The starting design is a 117-residue nanobody set against a NIPSNAP protein from Paraburkholderia. Every structure here is modelled, and every effect on binding is a computed forecast rather than a measurement.

Target sequence: MFYELRTYICTPGRLHAVAERFEHPVLGIFHELGIQTIGFWTTEADSKSELIYLLKWNSEAERAEKMGAFLKDPRWLEAKLSSERDGPIVESFSAKTLTPTTFSALR

Starting nanobody: QVQLVESGGGLVQSGDSLRLSCTASGRISIDILVGWYRQAPGKRRELVADIVTEDITVYADSVKGRFTISRDNTKDTVYLQMNSLKPEDTAVYYCNAEDGPGSGHYWGKGTQVTVSS

Co-folded model of the target and the binder:
């Protein structure tokens, strides 16, 4: 079991487009697949807009299987095409694998 | 992240065909979405085609029926076959790999395609 912190630096001016795409259809697909979403946050600092979210995985095999199924979903593919018609809305991406501490409320 | 290198661009005439390659420096897993994008001078980068598996592909309206995206996992390579090329297809072409919603890597130098009339 591990957590994955995923960070998107949005294309300037496109934070709302990234958030909207997560709200519809990404979150619905995640819930149908049983992907455990802990939370989604935004931050704006130093002329950068970020969307950050935390996932919980029981194993790497679960992550690979469920994220693979997500990528094949026609609703995702259509949303990507539609939202990126005028270019990508995510400038860069990073992720961290996290192990909770014994004092964390999320264990 | 997978690093991708684009190749196969060139100068061609209207109506010609050209095949672009996107080769990974590491293994391309079956569960990675690879997209081709293009950017003409003075224009924004636009999505051209996506592929997840050989049977799961998406195309921009401007290229449907003319372009075909395919992948060869034995060579860790994604191809863009471009037929019936038009001057409007002139651009730098880039590929990008994603392992989740919009989770791509840094863009490379791309490969130039120039279509003369």
């Amino acid at each position: 079991m591990f957590y994955e912190l995923r960070t998107y630096i949005c294309t300037p001016g496109r934070l709302h487009a990234v958030a909207e795409r997560f709200e519809h259809p990404v979150l619905g697909i995640f819930h149908e697949l049983g992907i455990q979403t802990i939370g989604f946050w935004t931050t704006e600092a130093d002329s950068k807009s970020e969307l950050i979210y935390l996932l919980k995985w029981n194993s790497e095999a679960e992550r690979a299987e469920k994220m693979g199924a997500f990528l094949k979903d026609p609703r995702w593919l259509e949303a990507k095409l539609s939202s990126e018609r005028d270019g990508p809305i995510v400038e860069s991406f990073s992720a961290k694998t996290l192990t909770p501490t014994t004092f964390s409320a999320l264990r | 992240q997978v690093q991708l290198v684009e190749s196969g661009g060139g100068l061609v005439q209207s109506g010609d065909s050209l095949r672009l390659s996107c080769t990974a420096s590491g293994r391309i897993s079956i569960d990675i979405l690879v997209g081709w994008y293009r950017q003409a001078p003075g224009k924004r980068r636009e999505l051209v085609a996506d592929i997840v598996t050989e049977d799961i592909t998406v195309y921009a309206d401007s290229v449907k029926g003319r372009f075909t995206i395919s992948r060869d996992n034995t060579k860790d390579t994604v191809y863009l076959q471009m037929n019936s090329l038009k001057p409007e297809d002139t651009a730098v072409y880039y590929c990008n790999a994603e392992d989740g919603p919009g989770s791509g890597h840094y863009w490379g130098k791309g490969t130039q395609v120039t279509v003369s009339s």

Residues are numbered sequentially along each chain, not by an antibody scheme. The nanobody's CDR1 and CDR2 lie along a helical face of the target, where binder D31 forms a salt bridge with target K72, and binder D50 with target K80. Its framework meets the target loop from D86 to P88. CDR3 reaches the target's strands at R6, Y8 and F93, with binder P101 among target F22, V26, F30, F70 and W76.

Each design changes binder residues in the reference, meaning the best design so far, and is compared with it. The starting nanobody is the first reference.

Q: What happens with T53->S in CDR2, plus E98->W and G100->F in CDR3?

A: Predicted affinity is higher, and this design becomes the reference. E98 had a salt bridge with target K80 but sat near the like-charged E84; W98 lies against target W76, K80, V90 and F93. F100 replaces a glycine's glancing contacts with packing against target M67, F70 and L71, and its backbone hydrogen-bonds to R6. S53, like the threonine, only grazes target K72. Binder P101 now bonds to target R63, and binder D31 loses its salt bridge. Covering hydrophobic surface with aromatic rings plausibly explains the gain, though no change is tested alone.

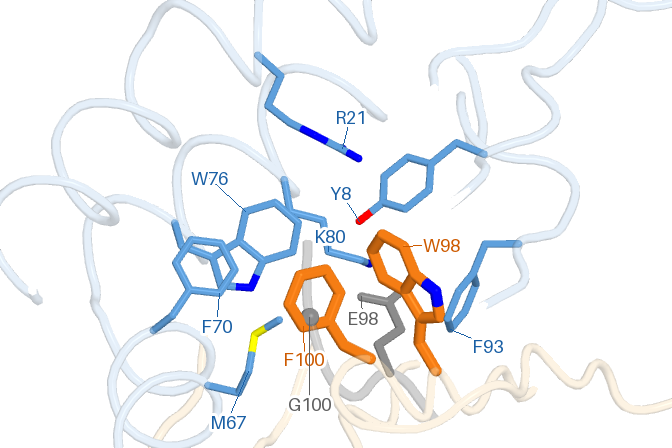
E98->W and G100->F near target Y8, M67, F70, W76, K80 and F93, with old side chains gray, new ones orange and target residues blue. Only one of the repeated predictions is pictured each time, with dashes for its possible hydrogen bonds; a bond that most other predictions lack is treated as absent in the text.

Q: How do F100->L and P101->W fare in CDR3?

A: They are predicted to impair binding severely. L100 keeps the backbone bond to target R6 and the contact with L71, but gives up M67 and F70. W101 leans on target R63, A64 and M67 without proline's backbone bond to R63. Leucine may be too small for the space the ring filled.

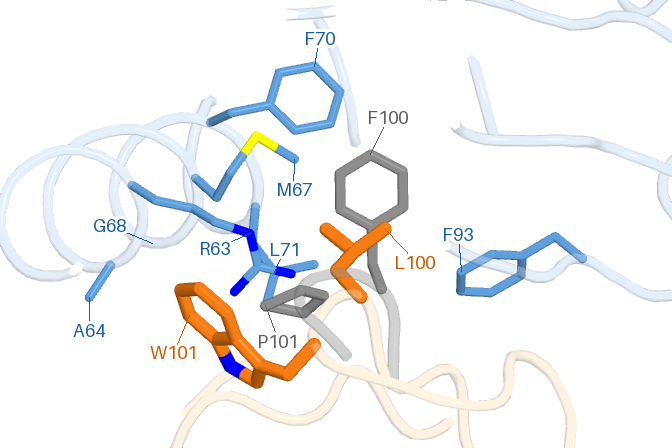
F100->L and P101->W beside target R63, A64, M67, F70 and L71.

Q: What about L33->V in CDR1 with G102->D in CDR3?

A: This design underperforms badly in silico. The shorter V33 still meets target L71 but no longer reaches K80, and binder V52 loses L71. D102 merely brushes target R63, forming no salt bridge. Both lost reach and a less flexible loop could contribute.

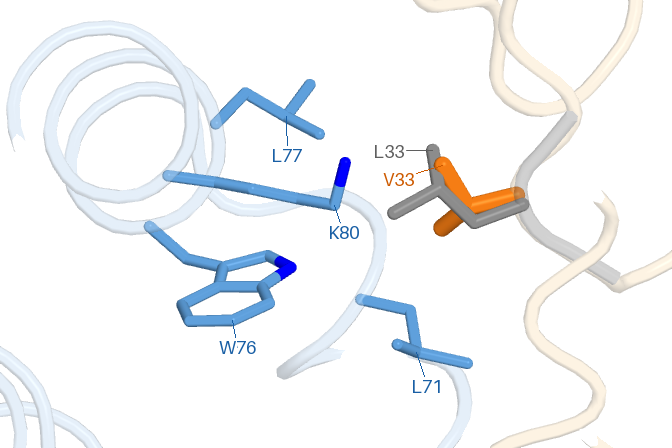
L33->V with target L71, W76, L77 and K80.

Q: What follows from G102->P and G104->E, both in CDR3?

A: Predicted affinity is much lower. Glycine 102 skirted the target, while proline makes no lasting contact; position 104 only grazes target F93 either way. Binder F100 loses its backbone bond to target R6, and binder W98 leaves V90. The glycines may permit a loop shape that positions these neighbours.

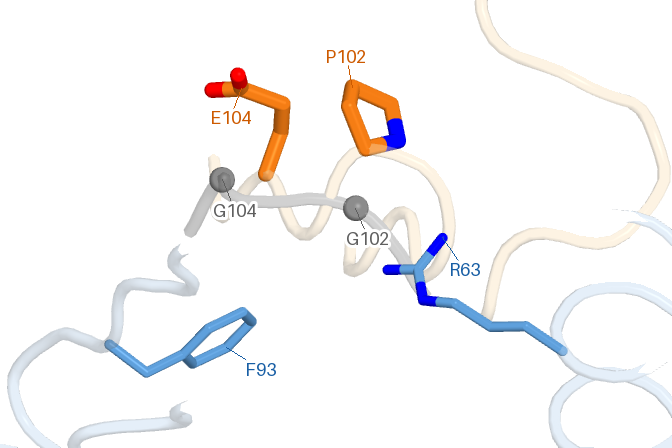
G102->P and G104->E near target R63 and F93.

Q: How does Y59->S in CDR2 do alongside H105->L in CDR3?

A: The pair is predicted to be helpful and joins the reference. L105 gives up histidine's hydrogen bond to the backbone of target E91 but stays against F93, an aromatic surface that should suit leucine. Position 59 is marginal to target L81 before and after. Binder W98 gains target Y8, and binder L47 gains E84. Neither change can be credited separately.

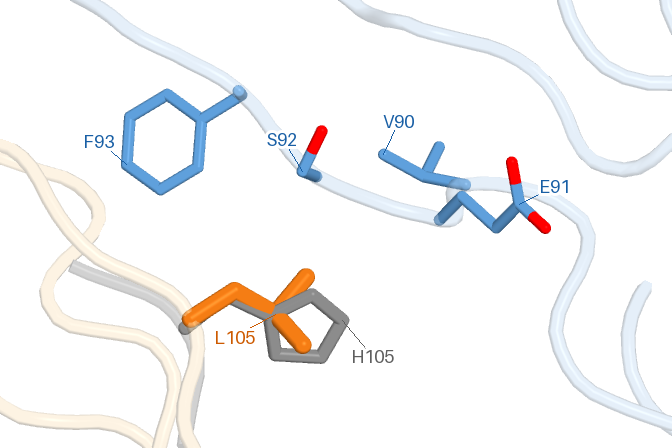
H105->L beside target V90, E91, S92 and F93.

Q: What is the effect of F100->W with P101->L?

A: It is predicted to be harmless but no improvement, so the reference stays. W100 keeps phenylalanine's contacts and adds target W76. L101 retains the backbone bond to target R63 while trading L71 for M67. The site at 100 apparently accepts a larger ring.

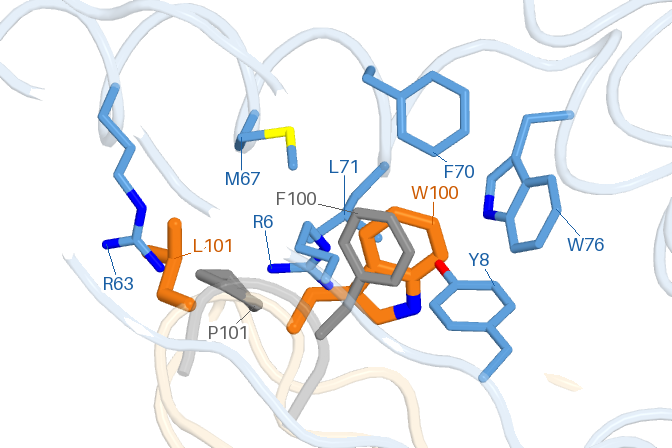
F100->W and P101->L among target R6, R63, M67, F70, L71 and W76.

Q: What happens when L33->V is paired with S103->M in CDR3?

A: The pair is predicted to be harmful. Position 33 exchanges target K80 for L77, and binder V52 loses target K72. M103 rests against target A95, which serine only skimmed. Valine again lets go of K80, hinting that length matters at 33, although methionine may share the blame.

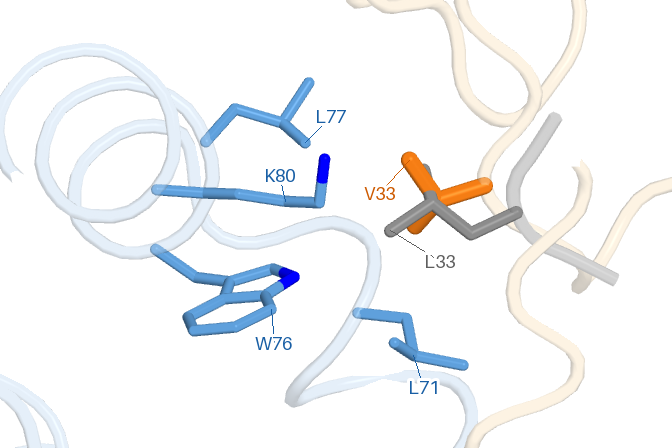
L33->V near target L71, W76, L77 and K80.

Q: And L33->I together with L105->F?

A: Predicted affinity is about the same, and neither change is kept. I33 moves from target K80 to L71 and W76. F105 extends leucine's contact with target F93 across V90, E91 and S92. Meanwhile the framework loses contacts with target K80, E84 and D86, so gains and losses may cancel.

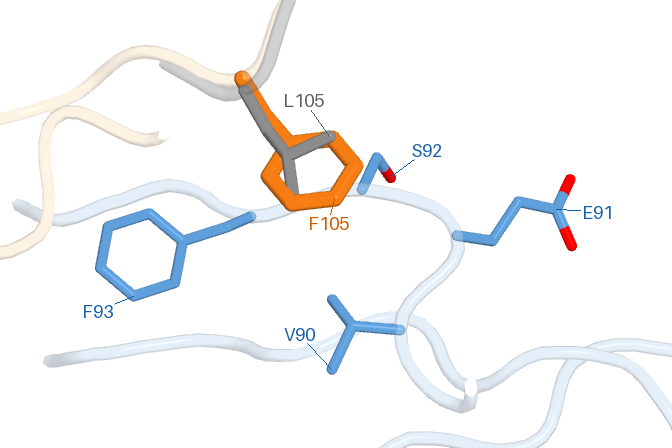
L105->F along target V90, E91, S92 and F93.

Q: What do S53->G, P101->Y and L105->V do together?

A: The design performs on a par with the reference in silico and is not adopted. Position 53 remains at the fringe of target K72. Y101 swaps proline's contacts with target R63 and L71 for packing against A64 and M67 and hydrogen bonds to the backbone of A64 and G68. V105 holds target F93 and adds S92. These positions seem to allow some variety.

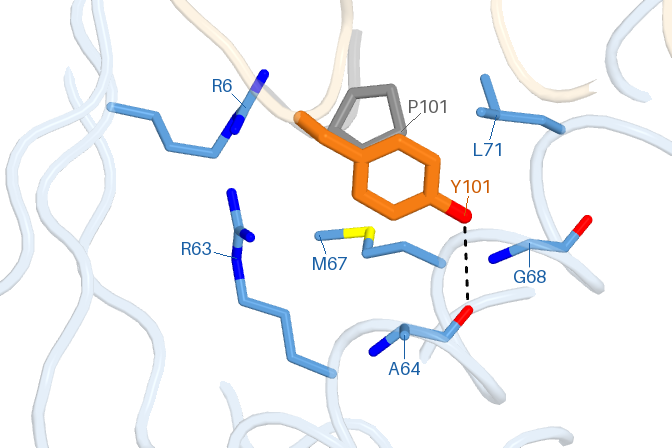
P101->Y near target R63, A64, M67, G68 and L71.

Q: How does I32->Y in CDR1 fare with P101->T?

A: This design outperforms the reference in silico and replaces it. Neither residue at 32 has a persistent target contact. T101 keeps the backbone bond to target R63 but drops L71. Binder S103 now lies against target S94 and hydrogen-bonds to the backbone of A95, while binder L33 gains W76 and binder W98 loses V90. Removing proline may let CDR3 settle along the strand, but an indirect effect of Y32 is also possible.

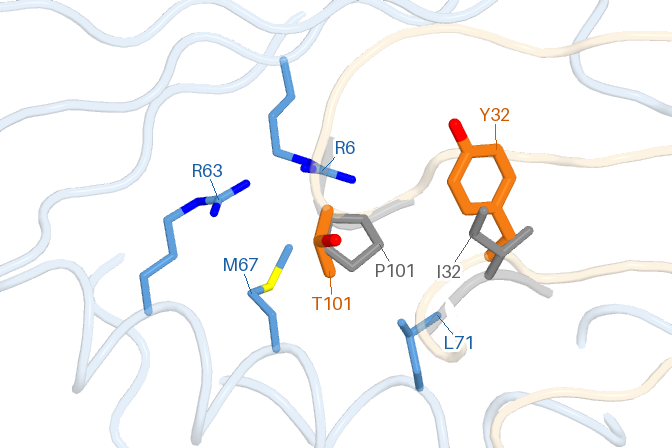
P101->T and I32->Y, with target R6, R63, M67 and L71.

Q: What comes of L33->A and L105->P?

A: They are predicted to be very harmful. A33 loses leucine's hold on target W76 and K80, and P105 retains F93 but not V90. Binder Y37 also loses its hydrogen bond to target K80. Alanine probably leaves a gap, and proline may distort the loop beside the strand.

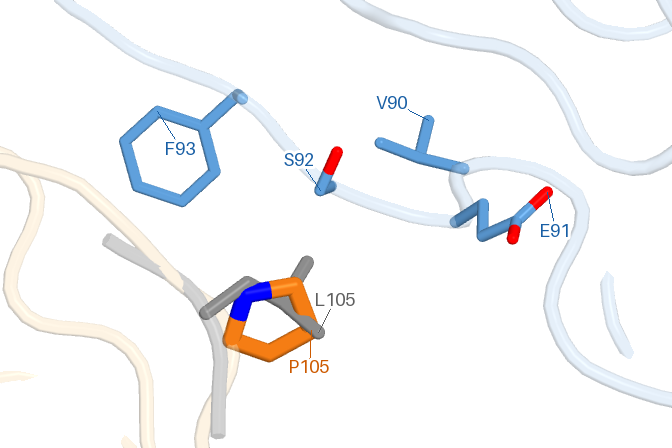
L105->P beside target V90, E91, S92 and F93.

Q: What about D31->M in CDR1 and G102->F?

A: Predicted affinity is lower. M31 only grazes the target near L71, as aspartate did, and F102 loses even glycine's light contacts. The backbone bond between binder G104 and target F93 disappears, as does binder F100's packing against R6. Bulk at 102 may disturb the loop.

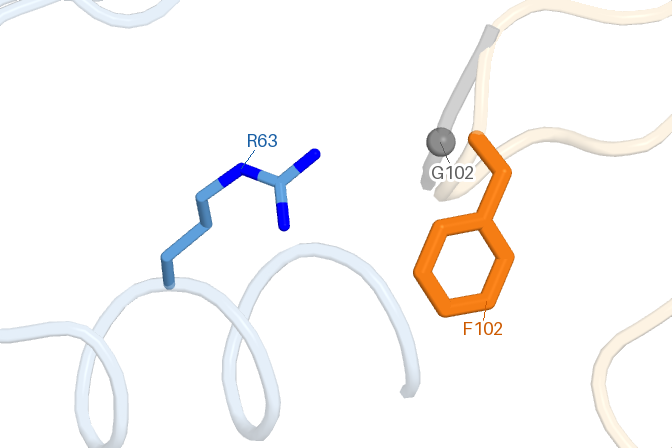
G102->F near target R63.

Q: How do I56->T in CDR2 and S103->R turn out?

A: They are predicted to impair binding. T56 meets target K72 just as isoleucine did. R103 forfeits serine's contact with target S94 and its bond to A95, and binder G104 and L105 both lose their hold on target F93. Arginine seems too long to sit so close to this strand.

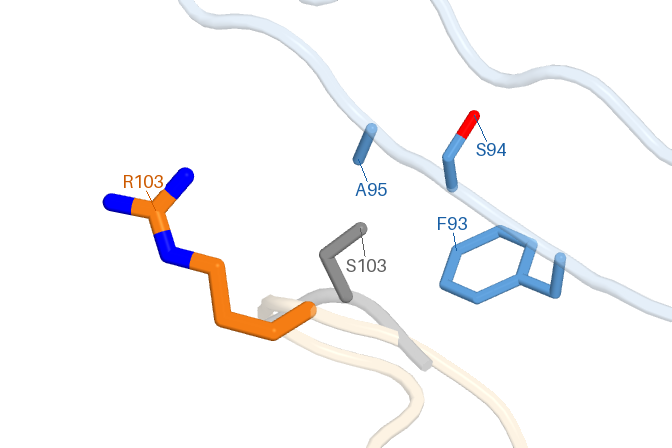
S103->R by target F93, S94 and A95.

Q: What happens with L33->I and G102->L?

A: The design underperforms in silico. I33 keeps target W76 and K80 and adds L71, while L102 stays as peripheral as glycine. Binder V52 loses target L77, and binder L105 loses F93. Since I33 appeared earlier in a neutral design, replacing the glycine is the likelier cause.

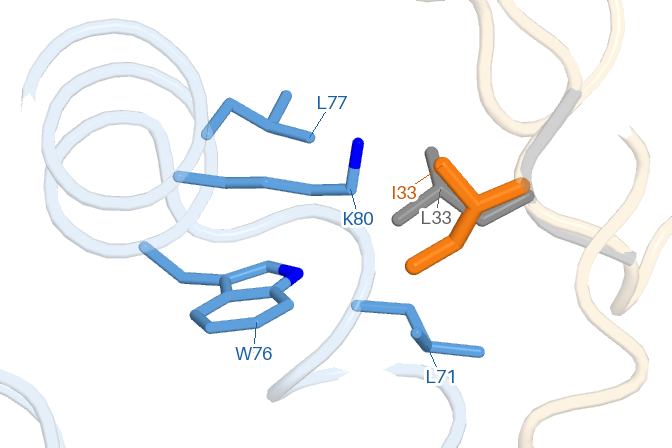
L33->I among target L71, W76, L77 and K80.

Q: What results from I56->V with G104->V?

A: Predicted affinity is far lower. V56 preserves the contact with target K72, but V104 lacks glycine's backbone bond to target F93. Binder W98 regains target V90 yet loses Y8 and W76, and binder F100 loses F70. A branched side chain at 104 probably upsets the strand pairing and shifts both rings.

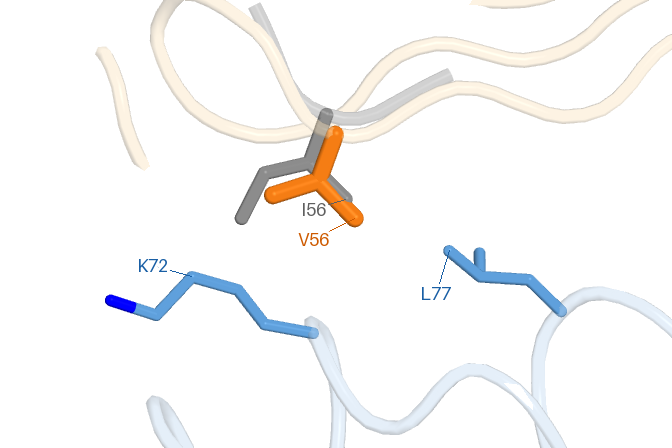
I56->V near target K72 and L77.

Q: How does the reversal T101->P do alongside S103->Y?

A: This combination is predicted to be harmful. P101 keeps the bond to target R63 and recovers L71. Y103 only skims the strand, without serine's bond to target A95, and binder G104 loses its bond to F93. Both changes may work against the close fit there.

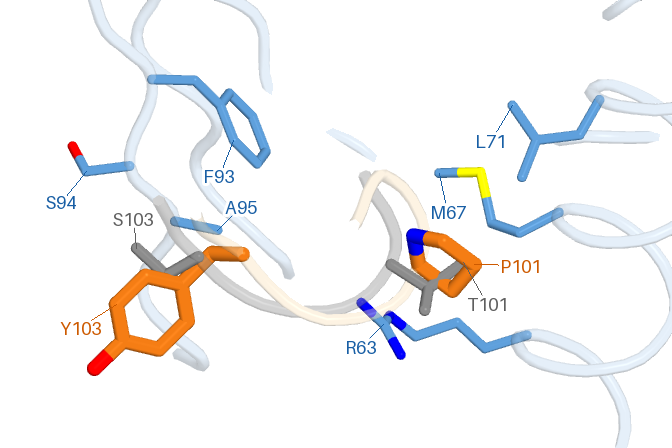
T101->P and S103->Y with target R63, L71, F93, S94 and A95.

Q: What is the effect of W98->Q with S103->R?

A: It is predicted to impair binding greatly. Q98 keeps target F93 but loses tryptophan's contacts with Y8, W76 and K80. R103 leaves the strand, and binder G104 again loses its bond to target F93. The drop exceeds that of the earlier R103 design, suggesting that the tryptophan matters in its own right.

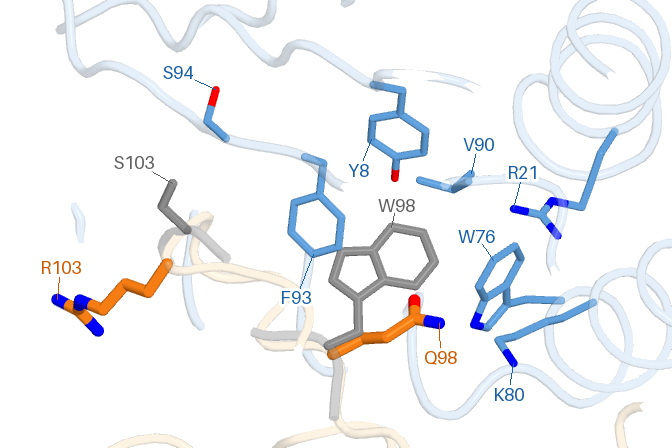
W98->Q and S103->R near target Y8, W76, K80, F93 and S94.

The best design overall carries I32->Y, T53->S, Y59->S, E98->W, G100->F, P101->T and H105->L. Its predicted binding is far better than the starting nanobody's, and its interface is modelled with confidence.

Final nanobody: QVQLVESGGGLVQSGDSLRLSCTASGRISIDYLVGWYRQAPGKRRELVADIVSEDITVSADSVKGRFTISRDNTKDTVYLQMNSLKPEDTAVYYCNAWDFTGSGLYWGKGTQVTVSS

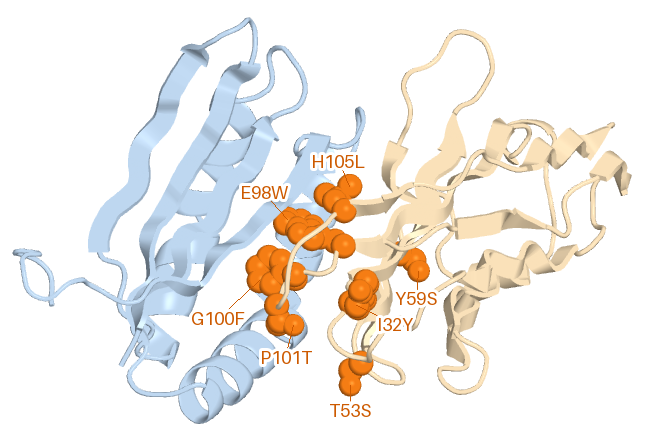
The whole final complex, with the target pale blue, the binder pale orange and side chains that differ from the start as orange spheres.

For this target, the predictions favor large aromatic side chains in CDR3: tryptophan at binder 98 against target Y8, W76, K80 and F93, and phenylalanine or tryptophan at 100 against M67, F70 and L71. Binder 101 accepts several residues, with threonine in the best design. Next comes a slim stretch, G102, S103 and G104, which lets the loop hydrogen-bond to the target's backbone at F93 and A95. Binder 105 suits leucine, valine or phenylalanine against target F93, and binder 33 suits leucine, or perhaps isoleucine, against the target's helices.

Around this core, the best model retains binder D50's salt bridge to target K80, binder Y37's hydrogen bonds to K80 and E84, and framework contacts with the target's D86 to P88 loop, though none of the binder residues involved is varied here. Because changes always come in groups, single-position lessons remain inferences. The predictions argue against shrinking binder 33, removing the rings at 98 or 100, replacing the glycines at 102 or 104, enlarging 103, or putting proline at 105.